User: How does this nanobody sit on its target, the molybdopterin synthase sulfur carrier subunit from Opitutae?

Target: MQITFRYTSQLATAAGAAEEMVEVENGSSLVDLLRDLAAKHDTDFSKFVVDKDGNVAPTLVVAVNGSQVSFEELVSLDKDSEVMLITPMSGG

Starting binder: QVQLQESGGGLVQPGGSLRLSCAASGSISSYLSLGWYRQPPGKQREWVATISRSGVTMYADSVKGRFAISRDNAKNTVYLQMNDLKPEDTAVYYCNAFLPDDRSWGQGTQVTVSS

Co-folded model of the target and the binder:
């Protein structure tokens, strides 16, 4: 299945693109996808996505198909999805 | 910090296959993700594929459908199966182990795709 990651503000700048599309296996864990996404990019990107323990950064807002998600429970993707990553504004 | 050593590179004809291995000196299970990168001649290093701790994979568009990343935690090894190789796949291939504060790189293995 295809996942489209969309970025705002500082993440888009750090990624060099407003969005990226990746092919993933059905049932993939969103947290693991975010860890892989952080791994492919530089520290300027990864610092907004994962904390030092590899958990989703507490300041990152993640929306799947327009609905904000929480990482208190496992989030798995089982269809083509749009995942928006929203960072705090600069100066914040 | 883990030490990484790539192997399995070589000269292959277009359309051929190679399997790269990356042996780690210690446990790979603690890293968030493992990855393969490549540096073509005269170009910057570029991302190829990543695999998470739980086995979730991502691929660069240029290798999707042709390359497969996998891992064997018991052997502390990550693999890159490369099929349908093209001359543009010619590069030094590097293995990488990712933690936010600790990125480990291998020394690289040369892959040359030429007739």
């Amino acid at each position: 299945m295809q996942i489209t990651f969309r970025y705002t503000s500082q993440l888009a700048t750090a990624a060099g693109a407003a969005e990226e599309m990746v092919e993933v296996e059905n049932g993939s864990s969103l947290v693991d996808l975010l860890r892989d996404l952080a791994a492919k990019h530089d520290t300027d990107f990864s610092k907004f996505v994962v904390d030092k323990d590899g958990n989703v950064a507490p300041t990152l807002v993640v929306a799947v198909n327009g609905s904000q998600v929480s990482f208190e429970e496992l989030v798995s993707l089982d269809k083509d999805s749009e995942v928006m990553l929203i960072t705090p504004m600069s100066g914040g | 910090q883990v030490q990484l050593q790539e192997s399995g590179g070589g000269l292959v004809q277009p359309g051929g296959s190679l399997r790269l291995s990356c042996a780690a000196s210690g446990s790979i299970s603690s890293y968030l993700s493992l990855g393969w990168y490549r540096q073509p001649p005269g170009k910057q290093r570029e991302w190829v594929a990543t695999i998470s701790r739980s086995g979730v994979t991502m691929y660069a568009d240029s290798v999707k459908g042709r390359f497969a990343i996998s891992r064997d935690n018991a052997k502390n090894t990550v693999y890159l199966q490369m099929n349908d190789l093209k001359p543009e796949d010619t590069a030094v291939y590097y293995c990488n182990a990712f933690l936010p504060d600790d990125r480990s790189w291998g020394q690289g293995t040369q892959v040359t795709v030429s007739s």

Reply: It lies along a target helix. Numbering each chain sequentially, binder S33, S52 and S54 hydrogen-bond to the acidic target pair D32 and D36, while binder M58 rests against target V22, D36 and L37. Binder F98 covers target A38 and A39, and binder R103 bonds to the backbone at the helix's end. All structures and outcomes here come from a prediction model's assessment of the interface, with nothing measured in a lab.

User: Does S33D with V56R make the association less stable?

Reply: Yes, it is predicted to be far less stable, with no reliable pose. Binder S33 bonds to target D36, so aspartate there probably brings repulsion. Arginine may also crowd the spot where binder V56 meets target S28, D32 and L33.

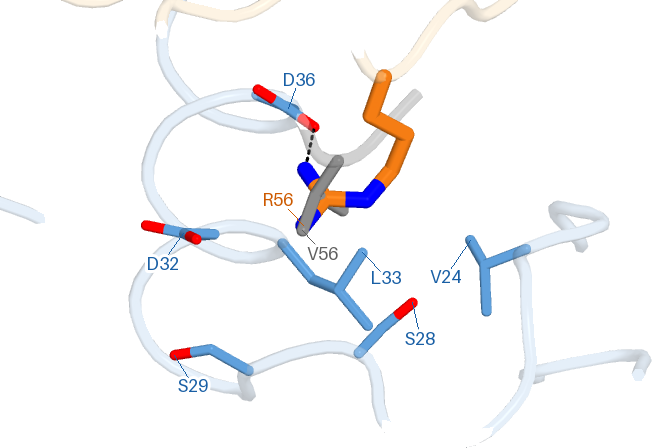
V56R near target S28, D32 and L33, with the old side chain gray, the new one orange and target residues blue. The close-ups each come from a single predicted structure, whose polar contacts are dashed; the text counts only contacts that most of the models share.

User: Do I51K, S52Y and V56K together hurt or help binding?

Reply: They hurt predicted binding badly, leaving the placement uncertain. Binder S52 and V56 sit against target D32, where larger side chains may not fit. Binder I51 only grazes target D36.

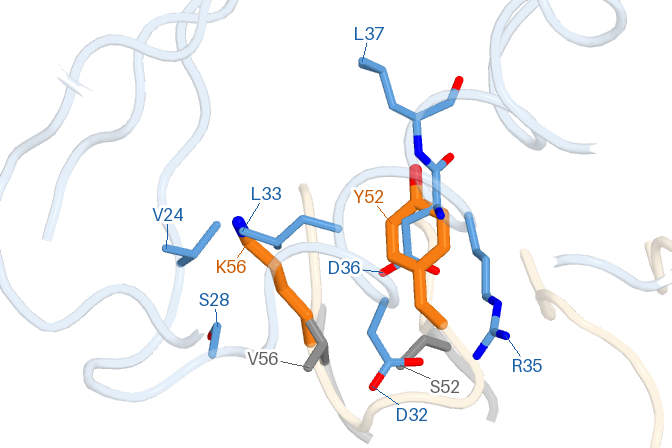
V56K and S52Y laid onto the parent's pose near target D32, L33 and D36.

User: Should I expect L32F with R103K to boost binding?

Reply: No, expect a steep decline and no dependable pose. Binder L32 touches target R35 and G54, and binder R103 bonds to the backbone of target A39 and H41. Lysine keeps the charge but may be unable to bridge those backbone groups.

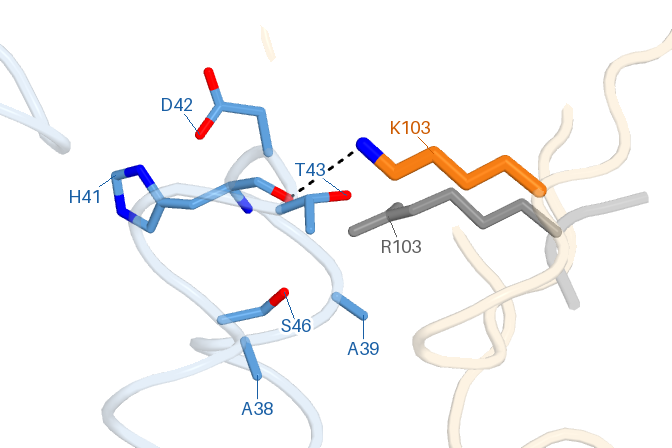
R103K near target A39 and H41.

User: Do Y59W, F98Y and P100Y destabilize the association?

Reply: No, the modelled association becomes more stable, and this variant becomes the parent sequence. Where binder Y59 has no steady contact, W59 lies against target E23, V24 and E25 and pairs backbones with E23. Binder Y98 keeps the phenylalanine's packing and adds a hydrogen bond to target S46, while binder Y100 reaches target D51 as well as K52. Broader aromatic coverage plausibly helps, though binder L32 loses target R35.

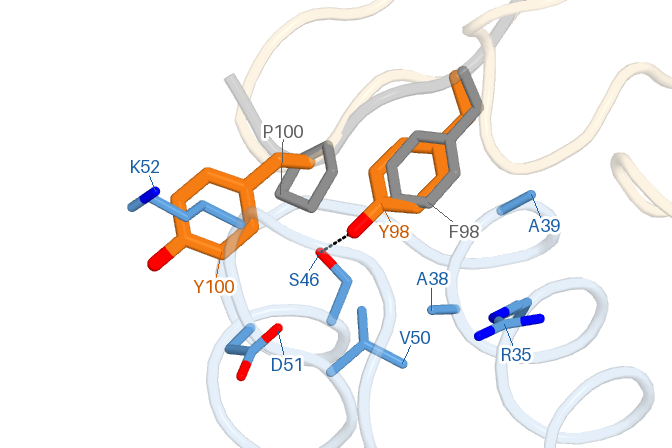
F98Y and P100Y near target S46, D51 and K52.

User: Say whether V56I, W59Y and R103H hurt or help.

Reply: They hurt greatly in the prediction, and no clear pose emerges. The variant gives up the tryptophan along target E23 to E25 and adds bulk beside target D32 and L33. Histidine is probably too short for arginine's bonds to the target backbone.

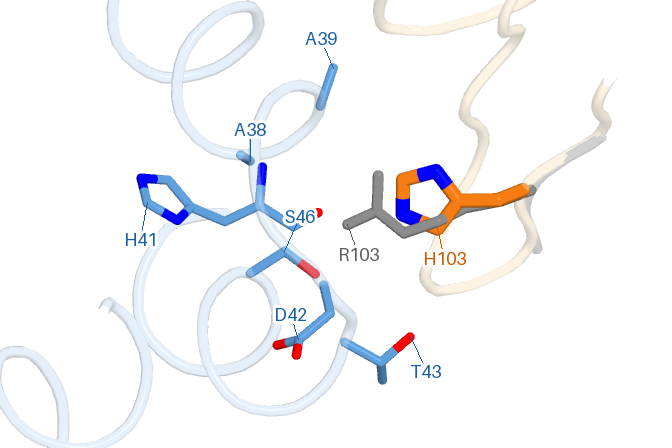
R103H laid onto the parent's pose near target A38, A39 and H41.

User: Is a boost likely from L32I with M58H?

Reply: No, expect a large decline, with the binder's position unresolved. Binder L32 touches only target G54, but binder M58 nestles among target V22, D36, L37 and K40. That partly greasy patch may suit flexible methionine better than a polar ring.

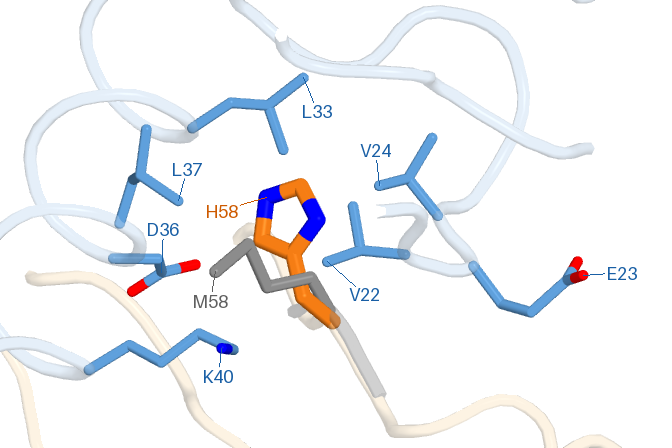
M58H laid onto the parent's pose near target V22, L37 and K40.

User: Does S52N with R103E make the association less stable?

Reply: Yes, computed stability falls sharply, without a trustworthy pose. Glutamate cannot donate arginine's hydrogen bonds to the backbone of target A38, A39 and H41. Asparagine may also disturb the serine's fit against target D32.

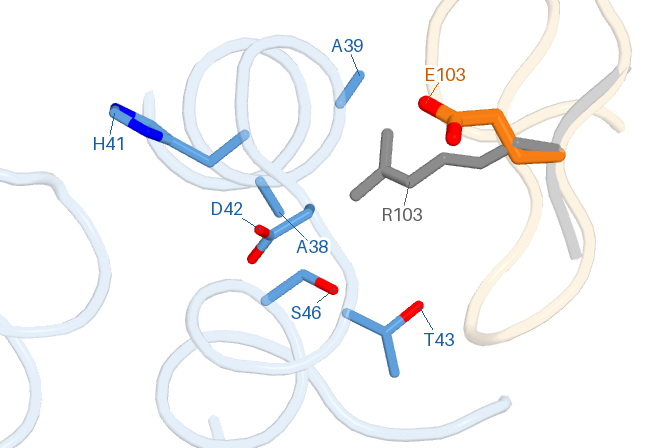
R103E laid onto the parent's pose near target A39, H41 and D42.

User: Do R53S and L99G hurt or help?

Reply: They help predicted binding, and both enter the parent sequence. Binder R53 sits near the similarly positive target R35, which serine merely brushes, so relief of repulsion is a plausible reason. Binder position 99 has no steady contact before or after, but could contribute indirectly.

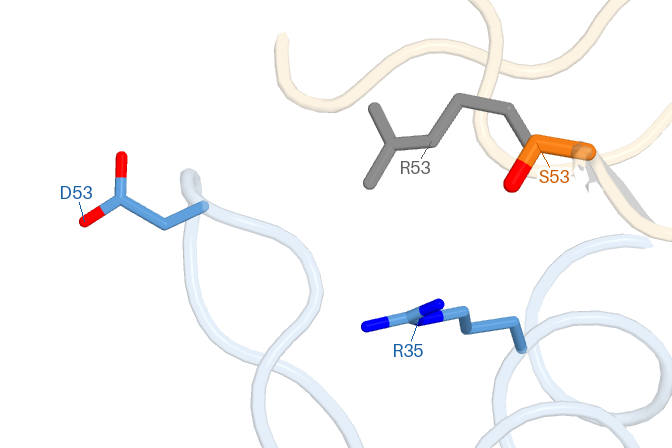
R53S near target R35 and D53.

User: Should I expect Y98A with R103L to boost binding?

Reply: No, expect a severe drop and no settled pose. Alanine removes the ring covering target A38 and A39, and leucine's side chain cannot hydrogen-bond, so both probably loosen the hold on the helix's end.

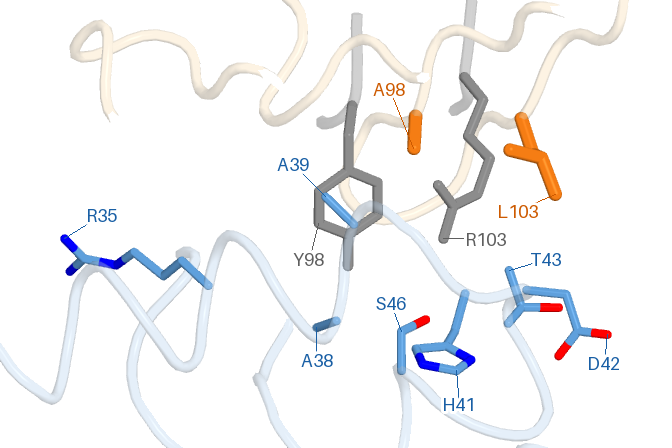
R103L and Y98A near target A38, A39 and H41.

User: Does S33W with Y98L destabilize the complex?

Reply: Yes, it is predicted to be much less stable, with no reliable placement. Tryptophan replaces a small hydrogen-bond partner of target D36 and may clash there. Leucine may cover target A38 and A39 less well than a flat ring.

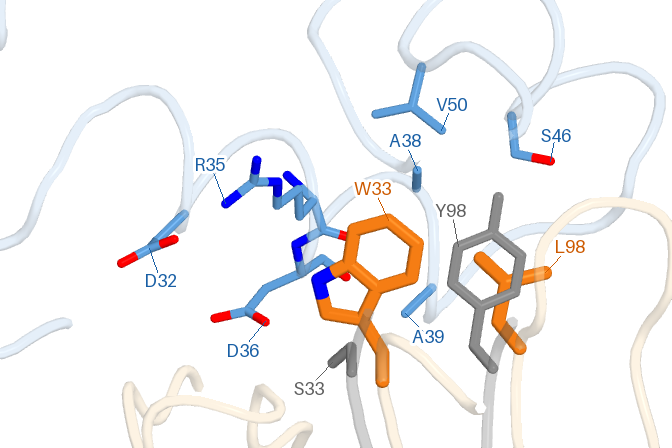
S33W and Y98L near target D36, A38 and A39.

User: Say whether M58R with Y98W hurts or helps.

Reply: It hurts modelled binding heavily, leaving the pose in doubt. Arginine would put a charge where methionine meets hydrophobic target V22 and L37, and tryptophan may be oversized against target A38 and A39.

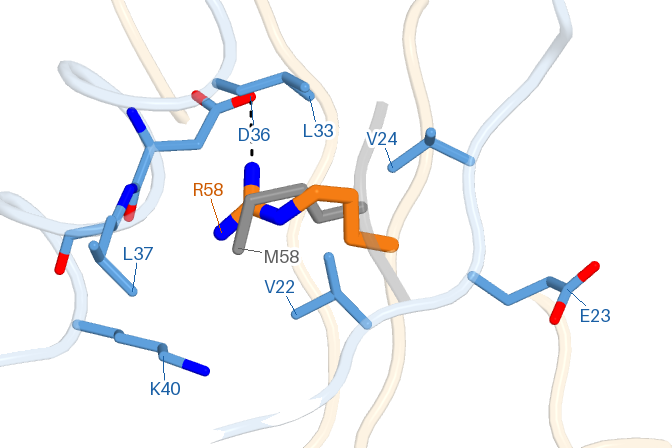
M58R near target V22, D36 and L37.

User: Should T50F, S52A and S53E boost binding?

Reply: No, expect a decline, although a pose persists. Binder F50 extends its position's packing from target D36 to A39, but binder A52 loses the hydroxyl that bonds to target D32, which may outweigh that gain. Binder E53 forms no steady contact with target R35 despite their opposite charges.

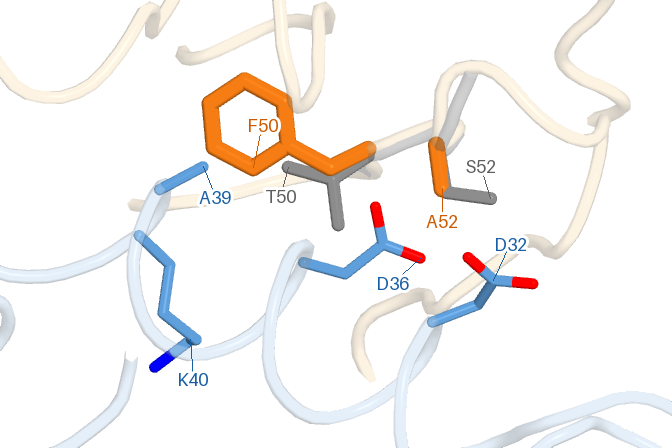
S52A and T50F near target D32, D36 and A39.

User: Does S33A with I51P make the association less stable?

Reply: Yes, far less stable by prediction, with no convincing pose. Alanine lacks the hydroxyl that bonds to target D36. Binder I51 hardly meets the target, but proline could distort the strand carrying its neighbours.

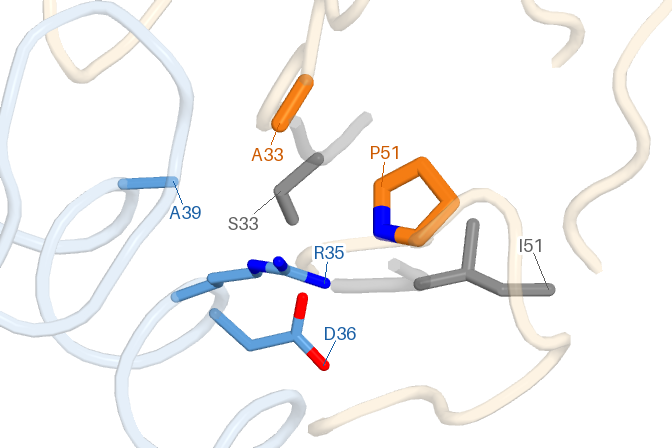
S33A and I51P near target R35 and D36.

User: Do S52N and R103T hurt or help?

Reply: They hurt computed binding severely, and the placement is uncertain. Threonine probably cannot reach the target backbone as arginine does, and asparagine may spoil serine's bond to target D32. Both S52N variants also alter binder R103, so the effects cannot be separated.

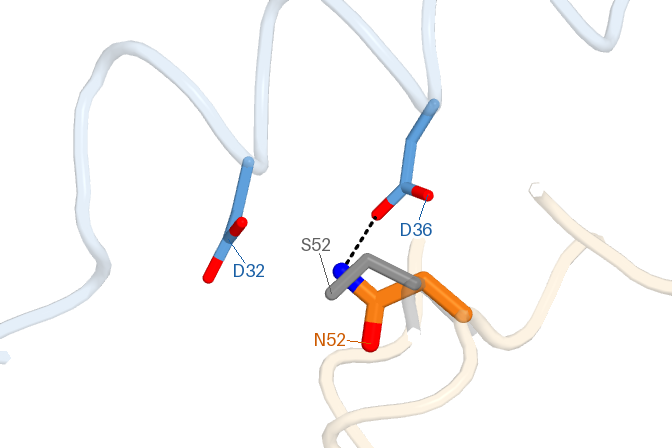
S52N near target D32 and D36.

User: Should I expect L32P with Y100S to boost binding?

Reply: Yes, a boost is predicted, and this becomes the parent sequence. Binder L32 touches only target G54, whereas P32 also meets target R35, K52 and D53. Binder S100 gives up the tyrosine's contact with target K52, but binder T50 gains a bond to the target D36 backbone and binder M58 reaches target F5. The interface may be seating more closely overall.

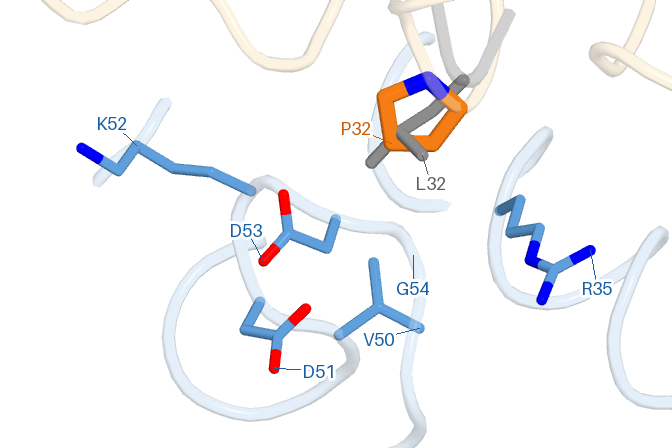
L32P near target R35, K52, D53 and G54.

User: Does I51V with T57R make the association less stable?

Reply: Yes, predicted stability is far lower. Binder R57 turns threonine's glancing contacts into a salt bridge with target E25. However, binder positions 50 and 51 lose hydrogen bonds to target D36, and binder P32 loses target K52 and D53. The new charge pair seems not to repay the disturbed fit.

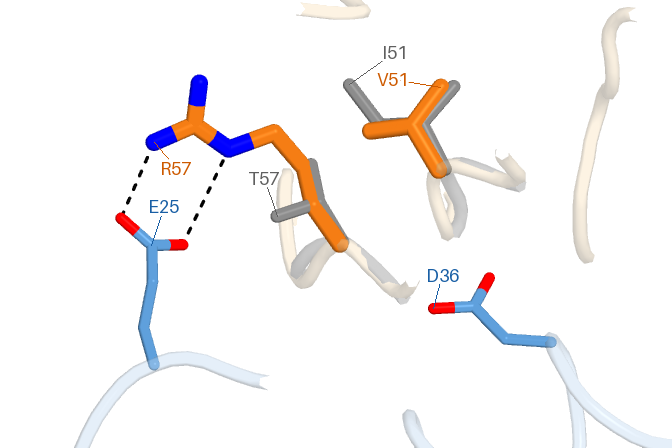
T57R and I51V near target E25 and D36.

User: Which design comes out best?

Reply: The one carrying L32P, R53S, Y59W, F98Y, L99G and, by way of tyrosine, P100S. It is predicted to bind far better than the start, with a confidently modelled interface.

Final binder: QVQLQESGGGLVQPGGSLRLSCAASGSISSYPSLGWYRQPPGKQREWVATISSSGVTMWADSVKGRFAISRDNAKNTVYLQMNDLKPEDTAVYYCNAYGSDDRSWGQGTQVTVSS

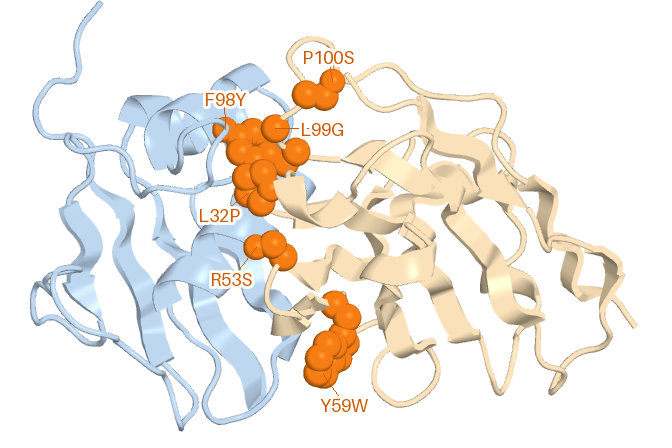
The final complex, with the target pale blue, the binder pale orange and side chains that differ from the start as orange spheres.

User: What does this target want from a binder?

Reply: Every variant combines substitutions, so individual preferences are inferred. The predictions favor small hydroxyl side chains at binder 33 and 52, facing target D36 and D32, with binder I51 and compact V56 retained. They favor methionine at binder 58 for the hydrophobic patch and tryptophan at 59 along target E23 to E25. At the helix's end, they favor tyrosine at binder 98 and arginine at 103 for backbone hydrogen bonds. Proline at binder 32 suits the target's K52 to G54 loop, and a neutral residue at binder 53 suits the neighbourhood of target R35.

They disfavor bulk or charge at binder 33, 52 and 56, polar residues at 58, and every tested replacement of binder R103. An added salt bridge appears to be a poor trade if it costs the hydrogen bonds around target D36.